# Fitting a minibinder to the edge of EvgA

EvgA is a DNA-binding transcriptional activator, here from Escherichia coli O6:H1. The site in question consists of an exposed strand rich in aromatic residues, the loop that follows it and a neighboring helix.

Target sequence: MNAIIIDDHPLAIAAIRNLLIKNDIEILAELTEGGSAVQRVETLKPDIVIIDVDIPGVNGIQVLETLRKRQYSGIIIIVSAKNDHFYGKHCADAGANGFVSKKEGMNNIIAAIEAAKNGYCYFPFSLNRFVGSLTSDQQKLDSLSKQEISVMRYILDGKDNNDIAEKMFISNKTVSTYKSRLMEKLECKSLMDLYTFAQRNKIG

Starting minibinder: GSEIEEYEVIIYAKDGRRFLLKLKVKGDDLTIELKVIDEEDGRDISSKFMAFLYSRSPKALRKILDAAKQGKTIEEEELD

Predicted starting complex, target first:
């Protein structure tokens, strides 16, 4: 089996490389940004793509979404140091085979690959330590529509309404509507409130 | 780690479609391995069902496990 690694952190790349080599997985490329990722995957046709959420250019979830929309059928494992619930849910919805927290150790990448080879998806979801009510913040995040999440991600990436409208192929008025809805659902009164909300929840 | 528990359960969607759910739970319970197949056409909805579980009460997975242990089927509505 062969793989592409997409991560802009040198230590993460080295750790993932070492794990893949130890498990007889050939590395076709190591990419440090998202802008070329879809084209490189389509050209090299890897069995496995390992994508960090927080990469420059096109972020890791956008790469995942585009690959699945373009019918890439290989194994996609998302890695992240960010909010497991939010990104786990989003990546699962976008069709990732697995999500691995960088905080829980990189060895879980191999477990996720093995699960995917047997047709299982592999995601963080605790039965015992995290059983209970979702936090207020996580309940708010879960109430967002896909369009509202997209708008929120663009806002956190510094895009203005014109940029967002262009990227989503919608009107500025529709962007303003989605922005108003997500701000209300998150109980954010300002852009600064949104950045604070995102920071404490390890989003963006 | 060697205490992997495996479960199978049939889930009926709101429209009455049958899904075979296979679940692996490791003793440390920080992750799950999930496979969900539409029994009529073999379509794999594992990742979509995982996203659904994230949107529900944490008790939803407990209900799935309890049904599996009792050899019962489960309705999607029971997971709300």
């Amino acid at each position: 089996m062969n793989a592409i690694i997409i991560d802009d952190h040198p230590l993460a790349i080295a750790a993932i490389r070492n794990l893949l080599i130890k498990n007889d997985i050939e590395i076709l490329a190591e990419l440090t940004e998202g802008g070329s990722a879809v084209q490189r995957v389509e050209t090299l046709k890897p069995d496995i793509v390992i994508i960090d959420v927080d990469i420059p250019g096109v972020n890791g979830i956008q790469v995942l979404e585009t690959l699945r929309k373009r019918q890439y059928s290989g194994i996609i494992i998302i890695v992240s140091a960010k909010n497991d619930h939010f990104y786990g849910k989003h990546c699962a919805d976008a069709g990732a085979n697995g999500f691995v927290s960088k905080k829980e150790g990189m060895n879980n990448i191999i477990a996720a690959i093995e699960a995917a080879k047997n047709g299982y998806c592999y995601f963080p979801f605790s039965l015992n330590r995290f059983v209970g009510s979702l936090t207020s913040d996580q309940q708010k995040l879960d109430s967002l529509s896909k369009q509202e999440i997209s708008v929120m991600r663009y806002i956190l990436d510094g895009k203005d309404n014109n940029d967002i409208a262009e990227k989503m192929f919608i009107s500025n008025k529709t962007v303003s509507t989605y922005k108003s809805r997500l701000m209300e659902k998150l109980e954010c009164k300002s852009l600064m409130d949104l950045y604070t909300f995102a920071q404490r929840n390890k989003i963006g | 780690g060697s205490e992997i528990e495996e479960y199978e359960v049939i889930i009926y969607a709101k429209d009455g479609r049958r899904f075979l759910l296979k679940l692996k739970v490791k003793g440390d319970d920080l992750t799950i391995e999930l496979k969900v197949i539409d029994e009529e056409d073999g379509r794999d909805i594992s990742s979509k069902f995982m996203a659904f579980l994230y949107s529900r009460s944490p008790k939803a997975l407990r209900k799935i496990l309890d049904a599996a242990k009792q050899g019962k089927t489960i309705e999607e509505e029971e997971l709300d």

All structures and outcomes here came from computation, and none was measured.

Initially, the binder's Leu30, Ile32 and Leu34 made backbone hydrogen bonds with EvgA's Phe125, Phe123 and Cys121, pairing the binder's third strand with the target's. Its first helix laid Met50 and Tyr54 against the two phenylalanines.

Each mutant was built on the baseline, the best design up to that point, and compared with it. In the text below, residues numbered up to 80 are the binder's, and higher numbers are EvgA's.

## Around Phe125

The first mutant combined Leu30→Thr and Leu53→Trp. Leu30, in a loop, had bonded to the Phe125 backbone, while Leu53, in the first helix, only grazed that residue. Incorporating the pair was predicted to reduce affinity sharply. No reliable bound arrangement emerged, so contacts could not explain the loss.

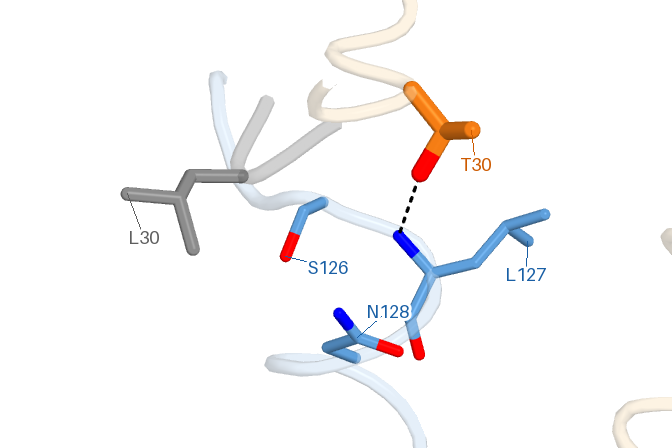
Leu30→Thr near Ser126, Leu127 and Asn128, with the old binder overlaid on the new pose, the old side chain gray, the new one orange and target residues blue. Dashes in these pictures mark polar contacts in a single prediction; the description keeps to bonds found in a majority of the models.

Next came Met50→Ser and Pro58→Asn. Met50 had covered Ala92, Cys121, Phe123 and Phe125, and the loop residue Pro58 had touched Val131. According to the prediction, the binder held EvgA about as well as before. Ser50 kept only the phenylalanines, while Asn58 hydrogen-bonded to the backbone of Leu127 and Phe130. Gains and losses may have canceled.

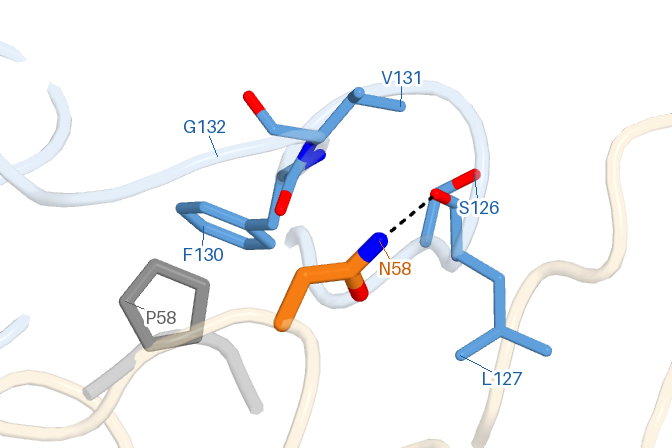
Pro58→Asn beside EvgA's Leu127, Phe130 and Val131.

Lys35→Arg changed a third-strand residue lying on Gly119 and Tyr120, and Leu61→Met changed a second-helix residue touching Phe125 and Leu127. Against the target, this form performed better in the model and became the baseline. Arg35 kept the same partners, while Met61 shifted to Phe130. Arginine's flat tip may suit the tyrosine ring, but neither swap was tested alone.

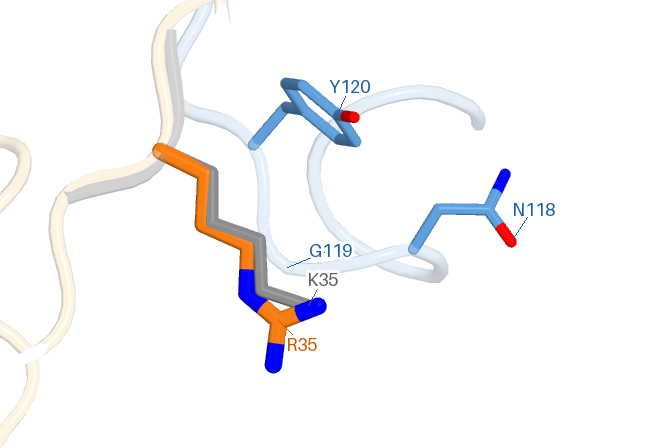
Lys35→Arg beside EvgA's Asn118, Gly119 and Tyr120.

## The paired strands and nearby loops

Ile32→Val and Leu34→Met altered two strand-pairing residues whose side chains rested on Phe125 and Cys121, respectively. The computed result was a binder likely looser than the baseline. Both positions kept their backbone bonds and packing partners. Neighboring Thr31 lost Pro124, but the contacts offered no clear cause.

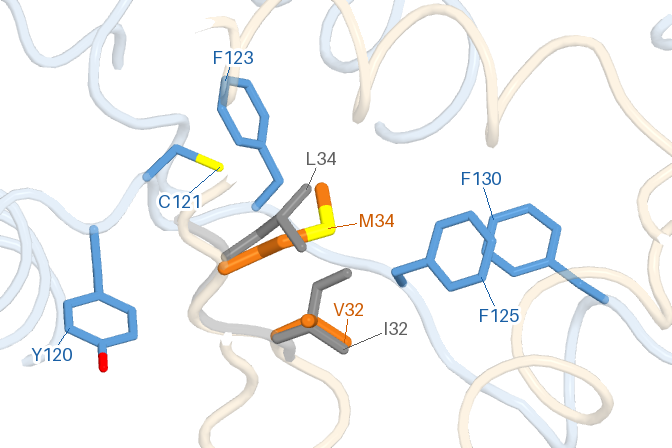
Ile32→Val and Leu34→Met opposite EvgA's Cys121, Phe123 and Phe125.

Leu34→Met returned alongside Leu30→Asp and Glu33→Gln. The leucines had bonded to Cys121 and Phe125, and Glu33 had lain against Ala115, Tyr120 and Tyr122. Predicted binding was judged slightly better, and all three swaps were kept. Asp30 added a hydrogen bond to Ser126, while Gln33 and Met34 retained their partners. The new bond may have helped, as may removing a charge from a largely nonpolar patch.

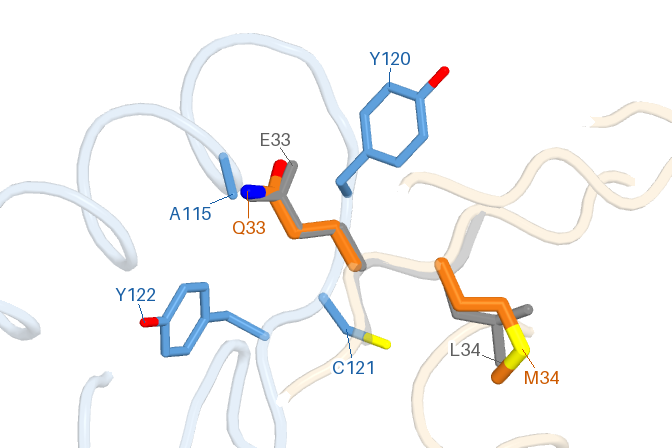
Glu33→Gln and Leu34→Met with EvgA's Ala115, Tyr120, Cys121 and Tyr122.

Lys24→Tyr and Pro58→Val replaced a second-strand lysine on Tyr120 and a proline that by now touched Phe130. Their modelled effect was to weaken binding. Tyr24 found no additional partner, and Val58 only skimmed the target around Phe130. Losing proline's rigidity may have loosened the binder's loop.

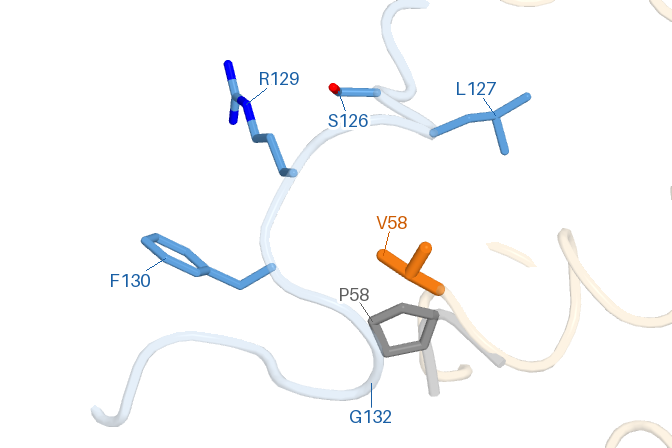
Pro58→Val near EvgA's Ser126, Leu127, Phe130 and Gly132.

Thr31→Met and Ile32→Leu changed adjacent strand residues, the first touching Tyr122, Phe123 and Pro124, the second resting on Phe125. Incorporating them was expected to leave affinity about the same. Both new side chains met the same partners, and the backbone bond to Phe123 survived, suggesting room for other nonpolar shapes.

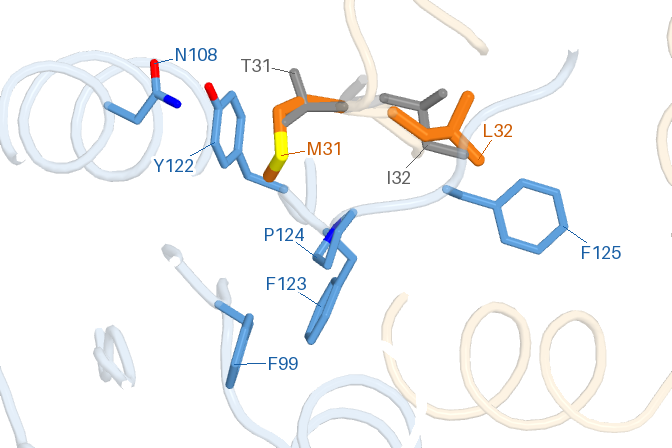
Thr31→Met and Ile32→Leu along EvgA's Tyr122, Phe123, Pro124 and Phe125.

Thr31→Val replaced that same threonine, accompanied by Leu53→Ile at the fringe of Phe125. The prediction made this binder worse at holding the target. Ile53 settled against Phe125, but Val31 traded its packing for a backbone bond to that residue, and Asp30 and Ile32 lost their backbone bonds. The strand pairing appeared to have slipped.

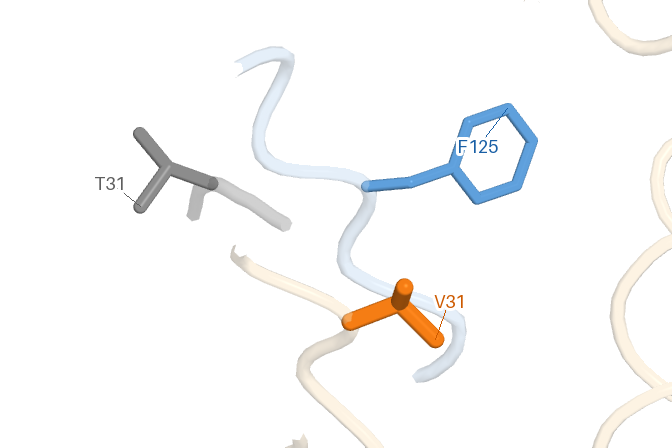
Thr31→Val near EvgA's Phe125, with the old binder overlaid on the new pose.

## Both sides of the sheet, from Tyr120 to Leu127

Another mutant carried Ile32→Val, Arg35→Lys and Met50→Ile. Ile32 had touched Phe125, Arg35 had lain on Gly119 and Tyr120, and Met50 had met Ala92 and both phenylalanines. This form performed on a par with the baseline in the model. Val32 and Lys35 kept their partners, and Ile50 added Cys121. Met34 lost Cys121, however, and Lys48 lost a hydrogen bond to Asp93, possibly offsetting any gain.

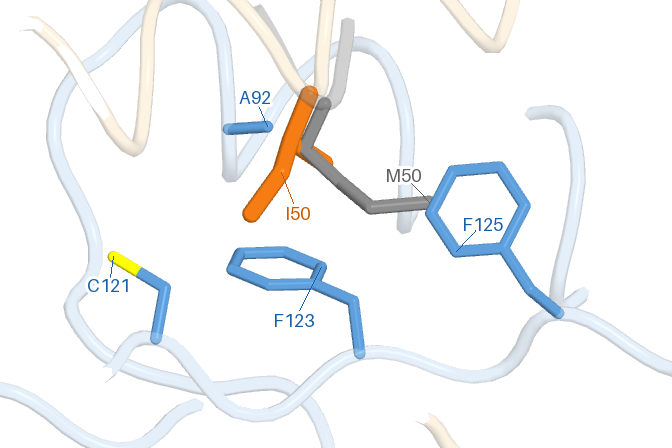
Met50→Ile among EvgA's Ala92, Cys121, Phe123 and Phe125.

Gln33→Glu restored the charge beside Ala115, Tyr120 and Tyr122, while Ser46→Thr enlarged a first-helix residue touching Cys121. The calculation pointed to a far looser binder. Both positions kept their partners, but Ser47 lost Gly95 and Met50 lost Phe125. Partly burying a charge could have been costly, or branched threonine could have nudged the helix.

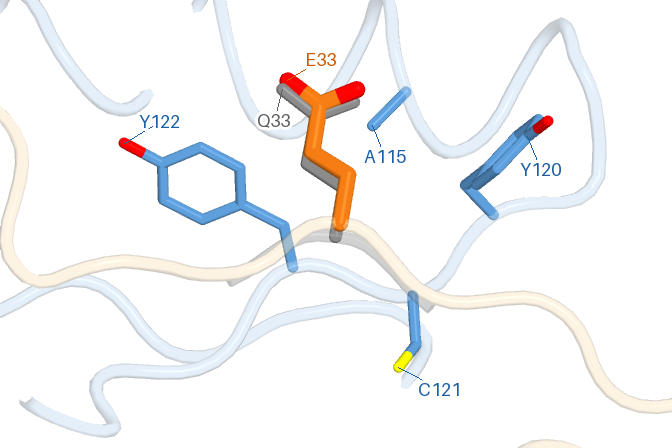
Gln33→Glu against EvgA's Ala115, Tyr120 and Tyr122.

Ile11→Val, Val25→Lys and Met61→Leu came together. Ile11, in the first strand, had no lasting contact with EvgA; Val25, in the second, touched Leu127; and Met61 now touched Phe125 and Leu127. Modelled binding was judged about equivalent. Val11 stayed clear of the target and the other two kept their partners, suggesting some tolerance here.

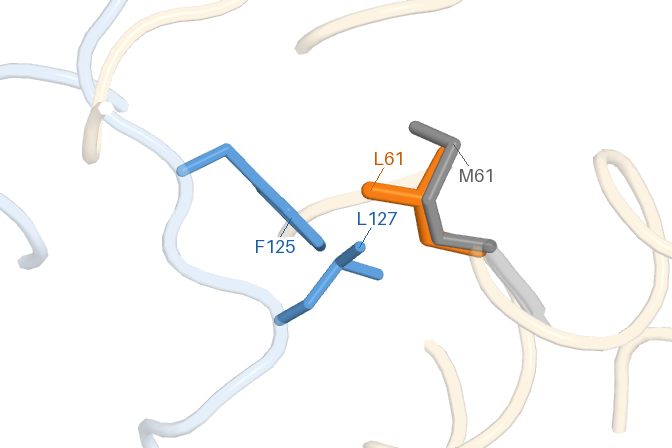
Met61→Leu beside EvgA's Phe125 and Leu127.

Ser46→Pro and Arg62→Leu changed one residue in each helix, previously touching Cys121 and Phe130, respectively. What they did to predicted binding was weaken it. Pro46 stayed on Cys121, but Leu62 merely brushed Val131, and Tyr54 lost His85. Proline may have disturbed the first helix, or leucine may have lacked arginine's reach.

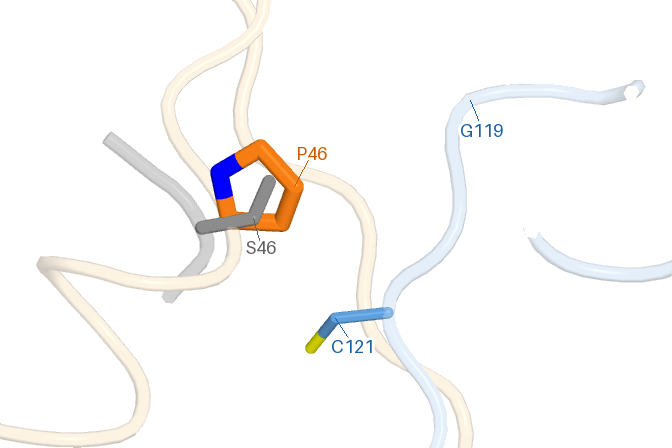
Ser46→Pro near EvgA's Gly119 and Cys121.

Ser46→Tyr, Leu53→Met and Met61→Ile altered the serine on Cys121, the leucine grazing Phe125 and the methionine on Phe125 and Leu127. Incorporating them was predicted to cut affinity greatly. The model gave no trustworthy placement for the binder. Crowding by tyrosine was one possibility, though no contacts were available to support it.

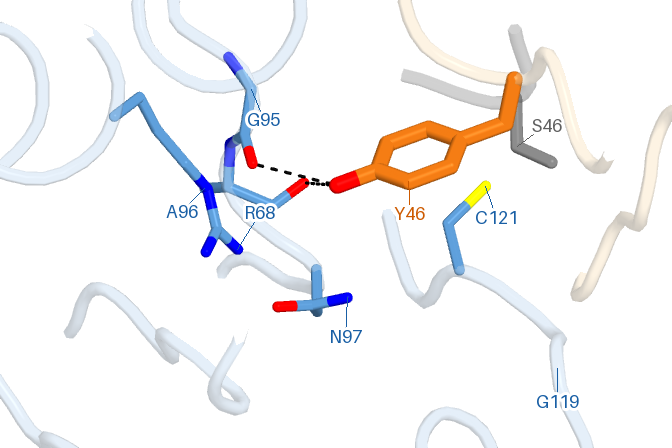
Ser46→Tyr near EvgA's Gly95, Ala96, Gly119 and Cys121.

Lys24→Trp and Asp30→Met replaced the lysine on Tyr120 and the aspartate bonded to Phe125 and Ser126. According to the prediction, this mutant was far worse at holding EvgA. Trp24 still touched only Tyr120. Met30 kept the backbone bond and leaned on Phe125 and Leu127, but lost Ser126. Either that loss or tryptophan's bulk could have been responsible.

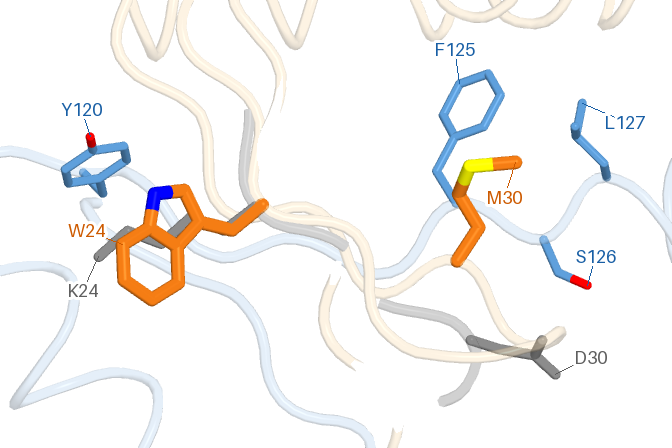
Asp30→Met and Lys24→Trp with EvgA's Tyr120, Phe125, Ser126 and Leu127.

## The Ala92 helix and the Tyr122 face

Gln33→Tyr changed the residue on Ala115, Tyr120 and Tyr122, and Ala51→Phe changed a first-helix residue facing Ala92 and Asp93. Against the target, this form was computed to perform far worse. Tyr33 kept its partners and Phe51 added Lys89, but Lys48 lost its Asp93 hydrogen bond and Tyr54 lost His85. The added bulk may have displaced the binder's helix.

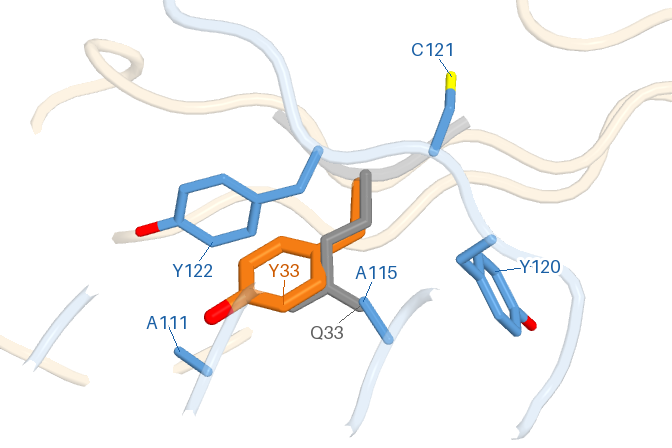
Gln33→Tyr beside EvgA's Ala111, Ala115, Tyr120 and Tyr122.

Ser47→Asn and Met50→Ile both lay in the first helix. Ser47 had bonded to the Ala92 backbone and touched Gly95, while Met50 had covered Ala92, Phe123 and Phe125. The predicted binder was likely a little tighter, and it became the baseline. Asn47 bonded to the backbones of both Ala92 and Ala96, and Ile50 added Cys121. Asparagine's longer reach or isoleucine's fit could explain the small gain.

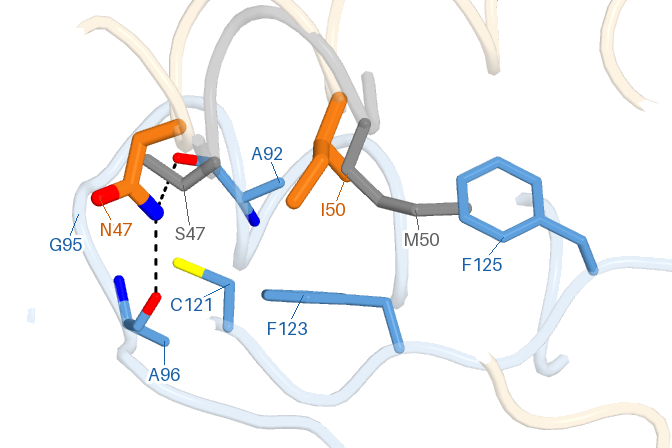
Ser47→Asn and Met50→Ile with EvgA's Ala92, Ala96, Cys121 and Phe123.

Thr31→Met was then paired with Arg56→Lys. Thr31 had touched Tyr122 and Phe123, while the loop residue Arg56 had no persistent target contact. Predicted binding was judged better, and both swaps were kept. Met31 extended the packing to Pro124, and Lys56 remained uninvolved. That made methionine a plausible contributor, although it had brought no gain when paired earlier with Ile32→Leu.

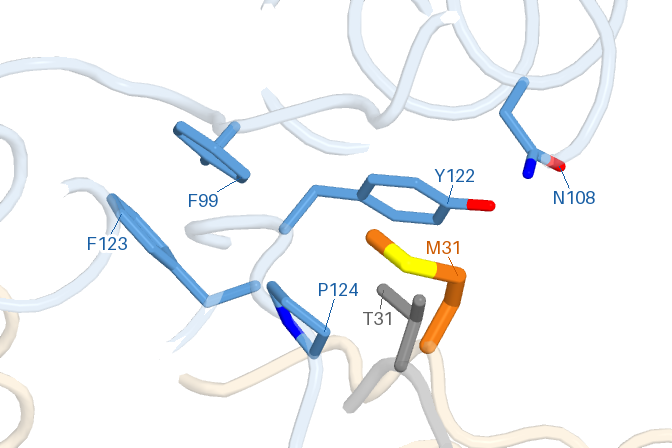
Thr31→Met near EvgA's Phe99, Asn108, Tyr122, Phe123 and Pro124.

## The whole interface

That last mutant was the best overall, with far better predicted binding than the start. It carried Leu30→Asp, Thr31→Met, Glu33→Gln, Leu34→Met, Lys35→Arg, Ser47→Asn, Met50→Ile, Arg56→Lys and Leu61→Met.

Final sequence: GSEIEEYEVIIYAKDGRRFLLKLKVKGDDDMIQMRVIDEEDGRDISNKFIAFLYSKSPKAMRKILDAAKQGKTIEEEELD

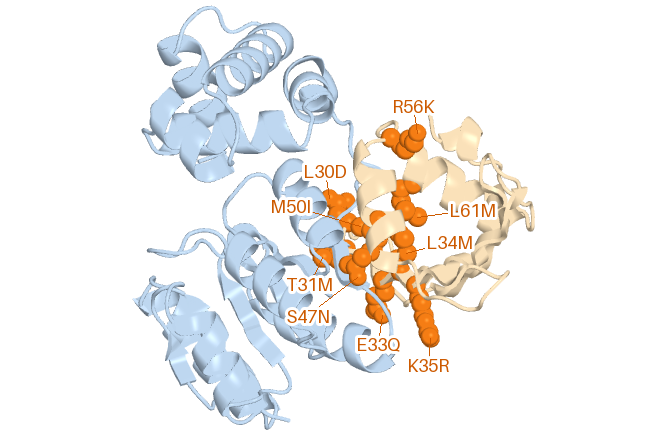
The final complex, with EvgA pale blue, the binder pale orange and side chains that differ from the start as orange spheres.

The predictions favored a binder whose positions 30, 32 and 34 kept their backbone pairing with Phe125, Phe123 and Cys121. Around that seam, they favored nonpolar cover: Met31 over Tyr122 and Pro124, and Ile32, Ile50, Met61 and the unchanged Tyr54 around Phe125. At the margins, the preferred designs had aspartate at 30, neutral glutamine at 33, arginine at 35 beside Tyr120, and asparagine at 47 to reach exposed target backbone.

Because swaps always came in groups, the warnings are tentative. The predictions argued for keeping serine at 46 and a small residue at 51, and against aromatic rings at 24 or 33, tryptophan at 53, and any change that pulls the paired strands out of register.